Fitting a helical minibinder to a Sel1 repeat protein

The target, a Sel1 repeat family protein from Sulfuriferula nivalis, offers a mostly helical surface where greasy methionine, valine and isoleucine side chains lie among lysines, asparagines and acids. The chemical problem is to cover the nonpolar patches without crowding them or leaving polar groups stranded from water.

Target sequence: MGWTLTLYQQSATQGYAPAQFQLGIMYDFGKGVQQDYVKAMNWYQKAADQGIAGAQNNLGFIYAKGKGVPQDYIQAMKWYMLAVNNGFTPAMQNMQNIKQLGVAVENGI

Starting binder, 73 residues: DDEESDEKDRAELKIAAKAAARFIDIFRKYERKRRAWPYGDPEERRKIKEKFRKEFKEAFEEFEEEIEEAREQ

Structure prediction before any mutation:
């Protein structure tokens, strides 16, 4: 657990969006905690609702890959578009992946 | 059923991919304009930004309408 996790937890619980985003990353990748995609989503959601574009992108990725939730390309696109609108242009690459999946389905692959 | 779920998944992926293609085109169009005018008139830069925001909003609204129609069937 460590002292650093406790301080992030306290800040995130008080509504500090950067700490909420960091906790989301920690649960998403199992950094200093047991990996838990449901907890990652909950923390990302709180940060995303406060406009943290990286959290918006990572929520989109969770839905696009079905990480601990059913895969949902519609939810993924909604979050990616919001992330781009908030200045997180790397989400464009994730949209490109969805576009290419659609091309593959169209061509019977 | 699995077959019905697969058809829904394919339909929603098609809608998402169409939206992605449109958003990528809008973004690339305005990124090229932004790069061409790094020292341009501030009023022209504001107009370019406003046009981008408008096209982005319209694309998002059409995406939502298409989802709603697909789910009503």
């Amino acid at each position: 657990m460590g002292w650093t996790l406790t301080l992030y937890q306290q800040s995130a619980t008080q509504g500090y969006a950067p700490a909420q985003f960091q906790l989301g990353i920690m649960y998403d990748f199992g950094k200093g905690v047991q990996q838990d995609y449901v907890k990652a989503m909950n923390w990302y959601q709180k940060a995303a609702d406060q406009g943290i574009a990286g959290a918006q992108n990572n929520l989109g990725f969770i839905y696009a890959k079905g990480k601990g939730v059913p895969q949902d390309y519609i939810q993924a696109m909604k979050w990616y578009m919001l992330a781009v609108n908030n200045g997180f242009t790397p989400a464009m690459q994730n949209m490109q992946n969805i576009k290419q999946l659609g091309v593959a389905v169209e061509n019977g692959i | 059923d699995d077959e019905e779920s697969d058809e829904k998944d394919r339909a929603e992926l098609k809608i998402a991919a169409k939206a992605a293609a449109r958003f990528i085109d809008i973004f690339r169009k305005y990124e090229r304009k932004r790069r061409a005018w790094p020292y341009g008139d501030p009023e022209e830069r504001r107009k370019i930004k406003e046009k981008f925001r408008k096209e982005f909003k319209e694309a998002f609204e059409e995406f939502e309408e298409e989802i709603e129609e697909a789910r009503e069937q």

Structures and binding changes here are all computed predictions, not measurements.

The binder lays two helices against the target. On the first, Leu13 meets the target's Tyr73, Ala20 its Met77, Met95 and Lys99, and Ile24 its Met92 and Gln96. On the second, Phe56, Phe60 and Phe63 all touch the target's Met81. Each step applies several mutations to the running best, initially this design. Mutated residues always belong to the binder.

Step 1 changes lysine 14 to glycine, aspartate 25 to glutamate and phenylalanine 60 to tyrosine. The set is predicted to be tolerated, with no real gain, and is not kept. Position 14 loses only a glancing contact with the target's Glu106, and position 25 has no lasting partner either way. Tyr60 rests on the target's Lys78 and Met81 as phenylalanine did, suggesting room for a hydroxyl.

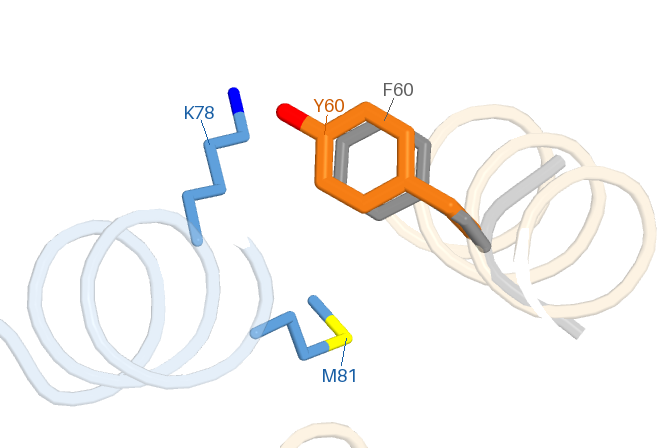
Phenylalanine 60 to tyrosine beside Lys78 and Met81, with the old side chain gray, the new one orange and target residues blue. Only one of the repeated predictions is pictured each time, with dashes for its possible hydrogen bonds; the text follows the consensus of the predictions, so the two can differ.

Step 2 changes leucine 13 to glutamine, alanine 16 to methionine and phenylalanine 63 to aspartate. This is predicted to be severely damaging, and no reliable bound arrangement emerges. Leu13 and Ala16 had shared the target's Tyr73, while Phe63 covered its Ile74, Met77 and Met81. A carboxylate is probably a poor cover for that greasy patch, though any of the mutations could contribute.

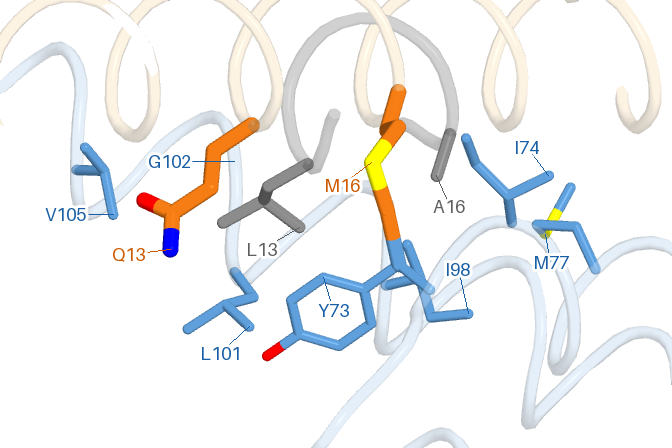
Leucine 13 to glutamine and alanine 16 to methionine, near the target's Tyr73, Met77 and Val105.

In step 3, leucine 13 to valine, isoleucine 24 to threonine and phenylalanine 63 to isoleucine give a much poorer predicted binder. Val13 keeps leucine's partners, but Thr24 loses the target's Gln96 and Ile63 no longer holds any contact, so hydrophobicity alone seems insufficient at 63. Elsewhere, the binder's Glu64 gains a salt bridge to the target's Lys78, while its Arg28 comes close to the target's similarly charged Lys99.

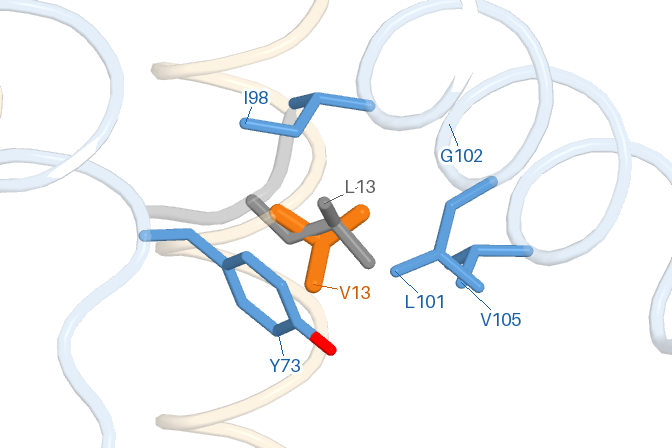
Leucine 13 to valine, with the target's Tyr73, Leu101 and Val105.

Step 4 brings alanine 17 to aspartate, isoleucine 24 to glutamate and phenylalanine 56 to leucine, which are expected to reduce affinity sharply. The binder finds no dependable placement. Ala17 had touched the target's Lys99 and Ile24 its Met92 and Gln96, and acids may be costly to bury there even near a lysine. The ring lying on the target's Met81, Val84 and Asn85 is also gone.

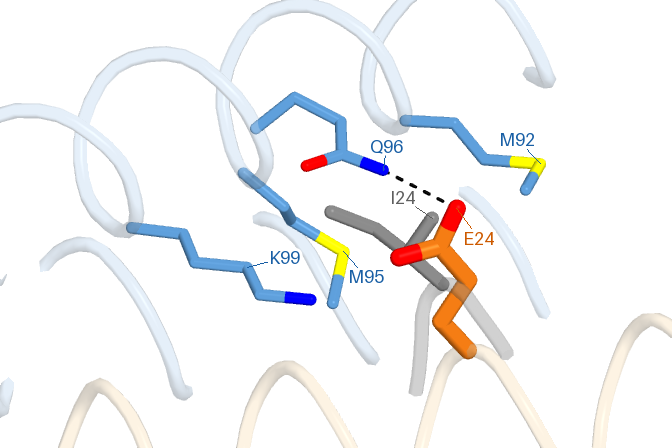
Isoleucine 24 to glutamate, near the target's Met92, Gln96 and Lys99.

Step 5 changes leucine 13 to isoleucine, alanine 17 to leucine and alanine 20 to valine. Together they are predicted to diminish binding greatly, leaving the complex uncertain. All remain nonpolar, which points to shape: both alanines already touched the target, so larger groups may push the helix away.

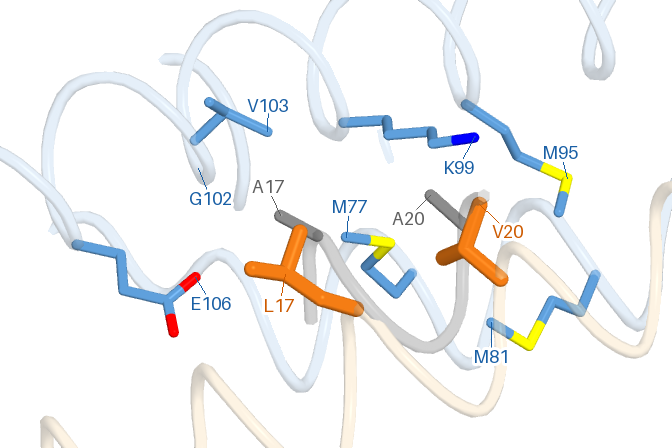
Alanine 20 to valine and alanine 17 to leucine, facing the target's Met77, Met95 and Lys99.

Step 6 combines arginine 10 to methionine, alanine 20 to aspartate and phenylalanine 63 to leucine. It is predicted to be very damaging, with no trustworthy fit. Arg10 had touched only the target's Val105. Likelier causes are a charge where Ala20 met the target's Met77 and Met95, and the loss of the Phe63 ring.

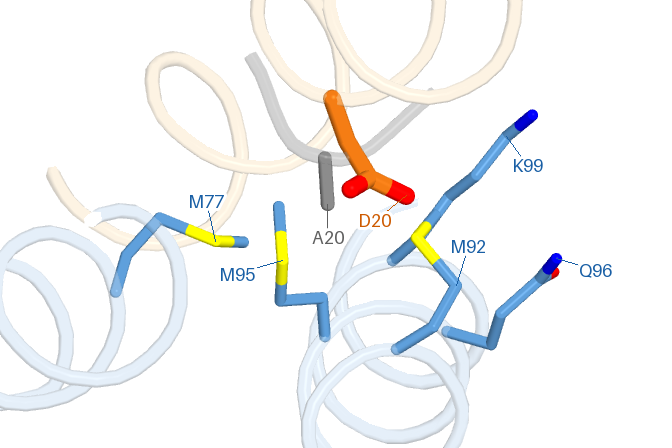
Alanine 20 to aspartate, among the target's Met77, Met95 and Lys99.

Step 7 makes leucine 13 to arginine, alanine 20 to leucine and phenylalanine 56 to methionine. The variant is a far poorer predicted binder and has no settled position on the target. Leucine would suit the target methionines around Ala20 chemically, so crowding is a plausible explanation, although the other mutations also replace contacting residues.

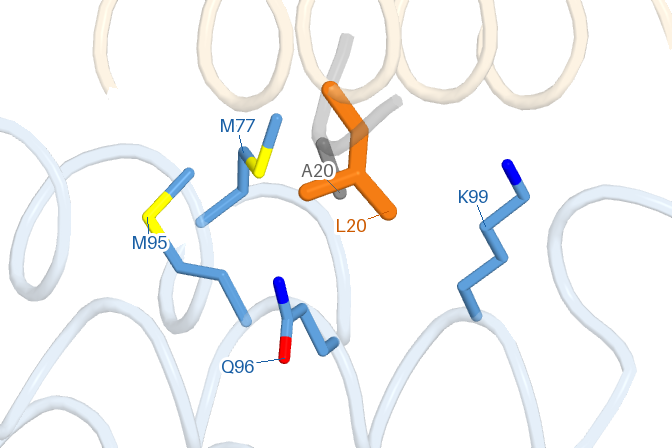
Alanine 20 to leucine, with the target's Met77, Met95 and Lys99.

In step 8, leucine 13 to tyrosine, lysine 14 to glutamate and alanine 17 to arginine are expected to reduce affinity substantially. Tyr13 hydrogen bonds to the target backbone at Leu101 and Gly102, and Arg17 forms a salt bridge with the target's Glu106. However, Glu14 sits near that same acid, and the binder's Arg10 and Ala20 lose the target's Val105 and Lys99, respectively. New polar bonds apparently do not offset repulsion and disturbed packing.

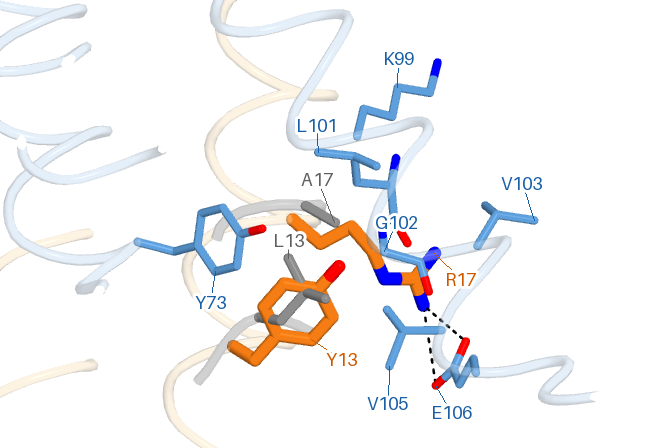
Leucine 13 to tyrosine and alanine 17 to arginine, near the target's Tyr73, Gly102 and Glu106.

Step 9 changes leucine 13 to valine, alanine 16 to phenylalanine and phenylalanine 56 to isoleucine. A steep fall in binding is predicted, without a credible complex. Ala16 lay directly against the target's Tyr73, where a phenyl ring may not fit, but its effect cannot be separated from the others.

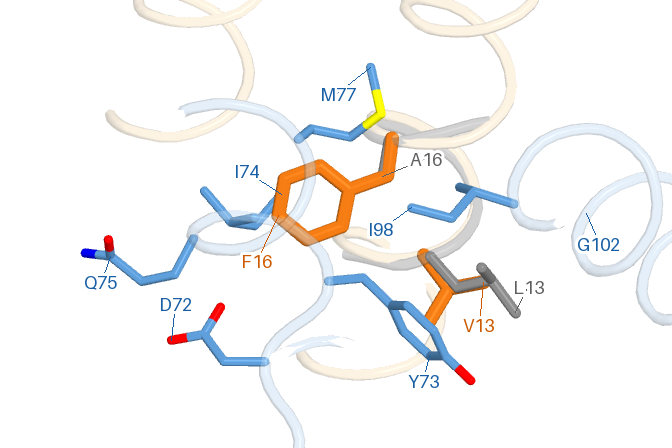
Leucine 13 to valine and alanine 16 to phenylalanine, overlaid on the earlier design's pose beside the target's Tyr73, Ile74 and Met77.

Step 10 changes arginine 10 to glycine, lysine 14 to leucine and phenylalanine 27 to valine. These are predicted to be tolerated, and the starting design stays the running best. Positions 10 and 13 let go of the target's Val105, while Leu14 takes it up along with Gly102 and Glu106. Val27 keeps the target's Met92 but loses Val84 and Thr89. Gains and losses may balance.

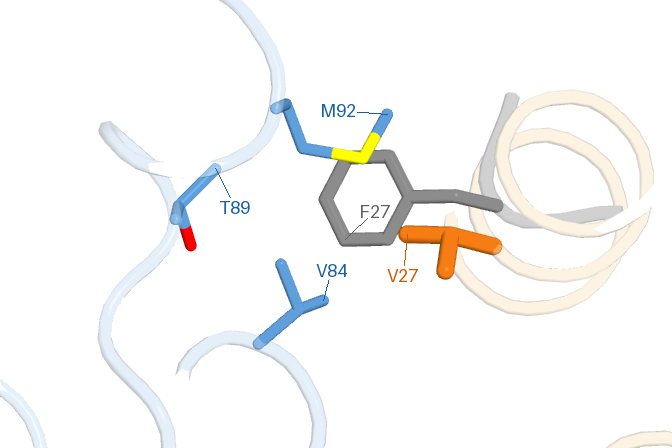
Phenylalanine 27 to valine, beside the target's Val84, Thr89 and Met92.

Step 11 introduces isoleucine 24 to alanine, arginine 53 to lysine and phenylalanine 56 to threonine. The combination is predicted to be advantageous and becomes the running best. Arg53 had no stable partner, whereas Lys53 hydrogen bonds to the target's Asn85, including its backbone, and Asn86. Thr56 trades the ring's packing for another hydrogen bond to Asn85, and Ala24 only grazes the target's Met92.

Amides offer both donors and acceptors, so polar partners plausibly suit this patch better than the leucine, methionine or isoleucine tried at 56. Smaller side chains may also let the binder reseat: its Phe52 now reaches the target's Val84 and its Phe60 the target's Leu82, while Leu13 leaves the target's Leu101 and Val105. The credit belongs to the whole set.

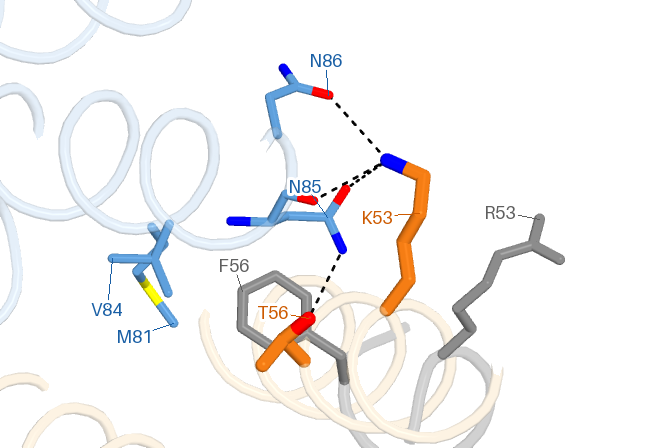
Phenylalanine 56 to threonine and arginine 53 to lysine, facing the target's Val84, Asn85 and Asn86.

Step 12 changes leucine 13 to glutamate, lysine 14 to histidine and alanine 59 to methionine, and is predicted to diminish binding heavily. Glu13 still touches the target's Tyr73 and Met59 settles onto its Met81, but His14 loses the target's Val105 and Glu106. The binder's Lys53 also loses its backbone-mediated bonds with the target's Asn85, hinting that the disturbance spreads across the interface.

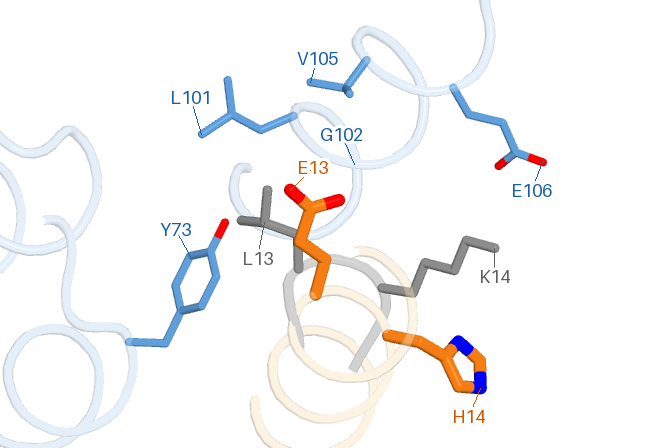
Leucine 13 to glutamate and lysine 14 to histidine, near the target's Tyr73, Val105 and Glu106.

In step 13, leucine 13 to glutamine, phenylalanine 52 to methionine and isoleucine 67 to lysine yield a much poorer predicted binder with no clear docking position. The original residues lay on the target's Tyr73, Val84 and Ile74, respectively. Altering nonpolar contacts at both ends together may be more than the interface can absorb.

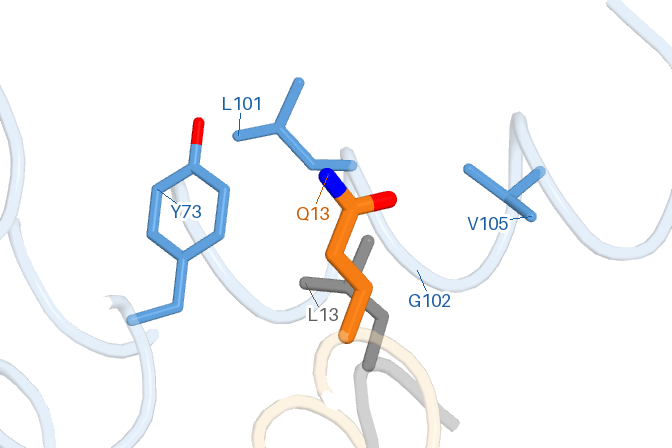
Leucine 13 to glutamine, with the target's Tyr73, Gly102 and Val105.

Step 14 makes alanine 16 to glutamine, alanine 17 to glutamine and phenylalanine 27 to asparagine. Affinity is expected to drop markedly, and the bound arrangement becomes unreliable. In the running best, Ala16 touches the target's Met77 and Ala17 its Lys99 and Gly102, probably leaving little space for glutamines. Asparagine also offers less nonpolar cover for the target's Thr89 and Met92.

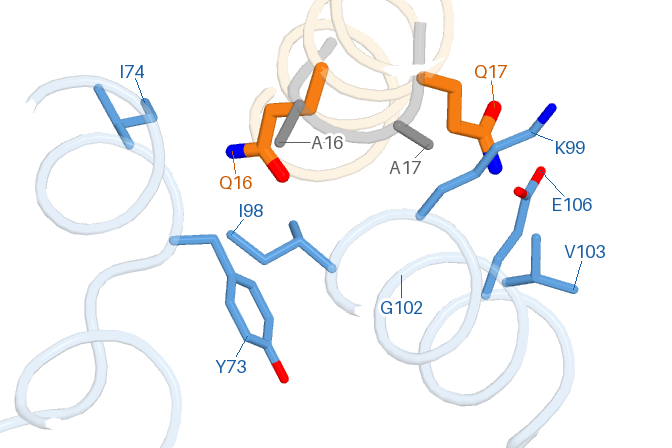
Alanine 16 to glutamine and alanine 17 to glutamine, near the target's Tyr73, Lys99 and Gly102.

Step 15 changes phenylalanine 23 to leucine, phenylalanine 27 to tyrosine and lysine 53 to phenylalanine. This is predicted to be highly damaging, with no convincing complex. Phe23 had spanned the target's Met81, Val84, Met92 and Met95, perhaps too broad a patch for leucine, and Phe53 cannot make lysine's side-chain hydrogen bonds. The role of Tyr27 is unclear.

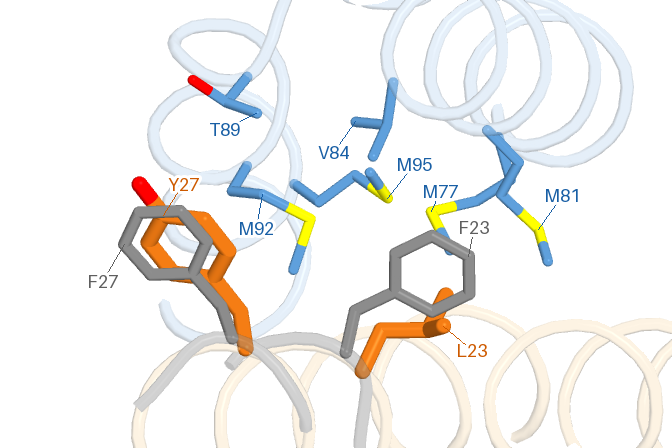
Phenylalanine 23 to leucine and phenylalanine 27 to tyrosine, against the target's Met81, Val84, Met92 and Met95.

Step 16 combines glutamate 12 to leucine, alanine 21 to aspartate and phenylalanine 60 to tyrosine. It is expected to enhance affinity, and all three mutations join the running best. Ala21 only brushed the target's Lys99, but Asp21 lies against it and forms a salt bridge, although the binder's Ala20 loses that lysine. Leu12 gives the target's Ile74 a nonpolar neighbour in place of an acid. Tyr60 keeps the target's Lys78, Met81 and Leu82, and it appeared without gain in step 1, so the other two mutations are likelier contributors.

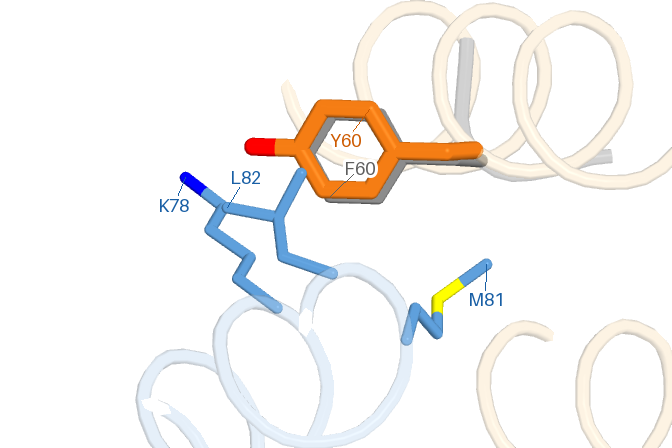
Phenylalanine 60 to tyrosine, beside the target's Lys78, Met81 and Leu82.

In step 17, phenylalanine 23 to leucine, lysine 53 to serine and phenylalanine 63 to valine are predicted to diminish binding drastically. The binder's placement is left in doubt. Both rings flanking the target's Met81 give way to smaller groups, and serine is probably too short to bridge the target's Asn85 and Asn86 as lysine did.

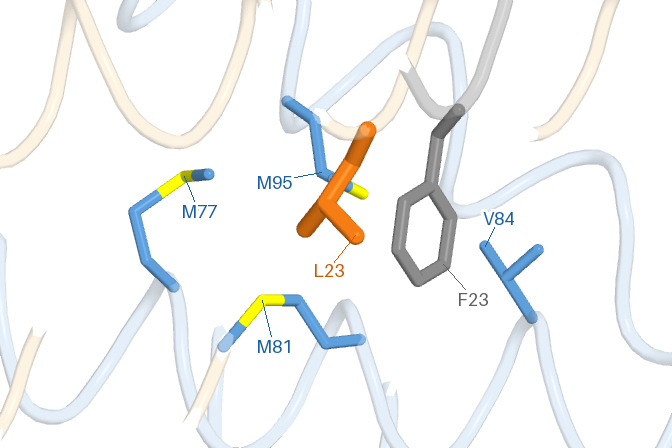
Phenylalanine 23 to leucine, with the target's Met81, Val84 and Met95.

Step 18 changes aspartate 2 to proline, lysine 8 to leucine and leucine 13 to arginine. The variant is predicted to be tolerated, about level with the running best, and is not adopted. Positions 2 and 8 make no lasting contact before or after. Arg13 keeps the target's Tyr73 but loses Gly102, and the binder's Arg10 leaves the target's Val105. Leucine is thus not essential here, so the earlier losses involving position 13 may owe much to accompanying mutations.

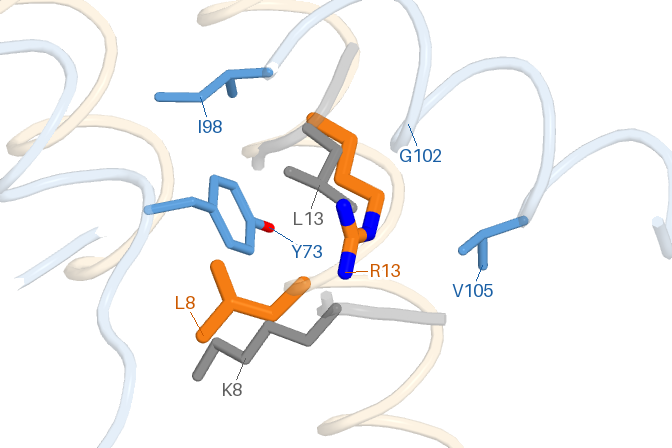
Leucine 13 to arginine and lysine 8 to leucine, with the target's Tyr73, Gly102 and Val105.

The overall best is the step 16 design, carrying Leu12, Asp21, Ala24, Lys53, Thr56 and Tyr60. It is a far better predicted binder than the start, and its interface is modelled with confidence.

Final sequence: DDEESDEKDRALLKIAAKAADRFADIFRKYERKRRAWPYGDPEERRKIKEKFKKETKEAYEEFEEEIEEAREQ

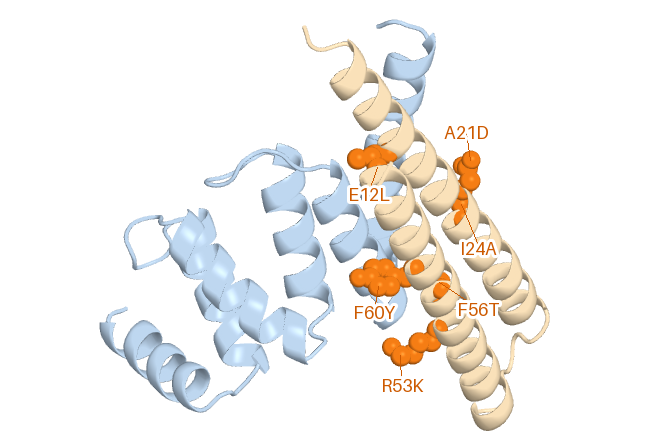
The whole final complex, with the target pale blue, the binder pale orange and side chains that differ from the start as orange spheres.

Since mutations came in groups, the lessons for single positions are inferences. The predictions favor aromatic rings at binder positions 23, 60 and 63 around the target's Met81, with nonpolar support from Phe27 on its Met92, Phe52 on its Val84, and Leu12 and Ile67 on its Ile74. They favor alanine at 16, 17 and 20, where the first helix lies close to the target, and accept it at 24. Polar groups fare best with specific partners: Lys53 at the target's Asn85 and Asn86, Thr56 at its Asn85, and Asp21 at its Lys99. Position 13 can meet the target's Tyr73 with leucine or, in the final design's setting, arginine. The predictions argue against bulk or charge at the close-packed alanines, against giving up the rings at 23 and 63 or the lysine at 53, and against an acid at 14 beside the target's Glu106.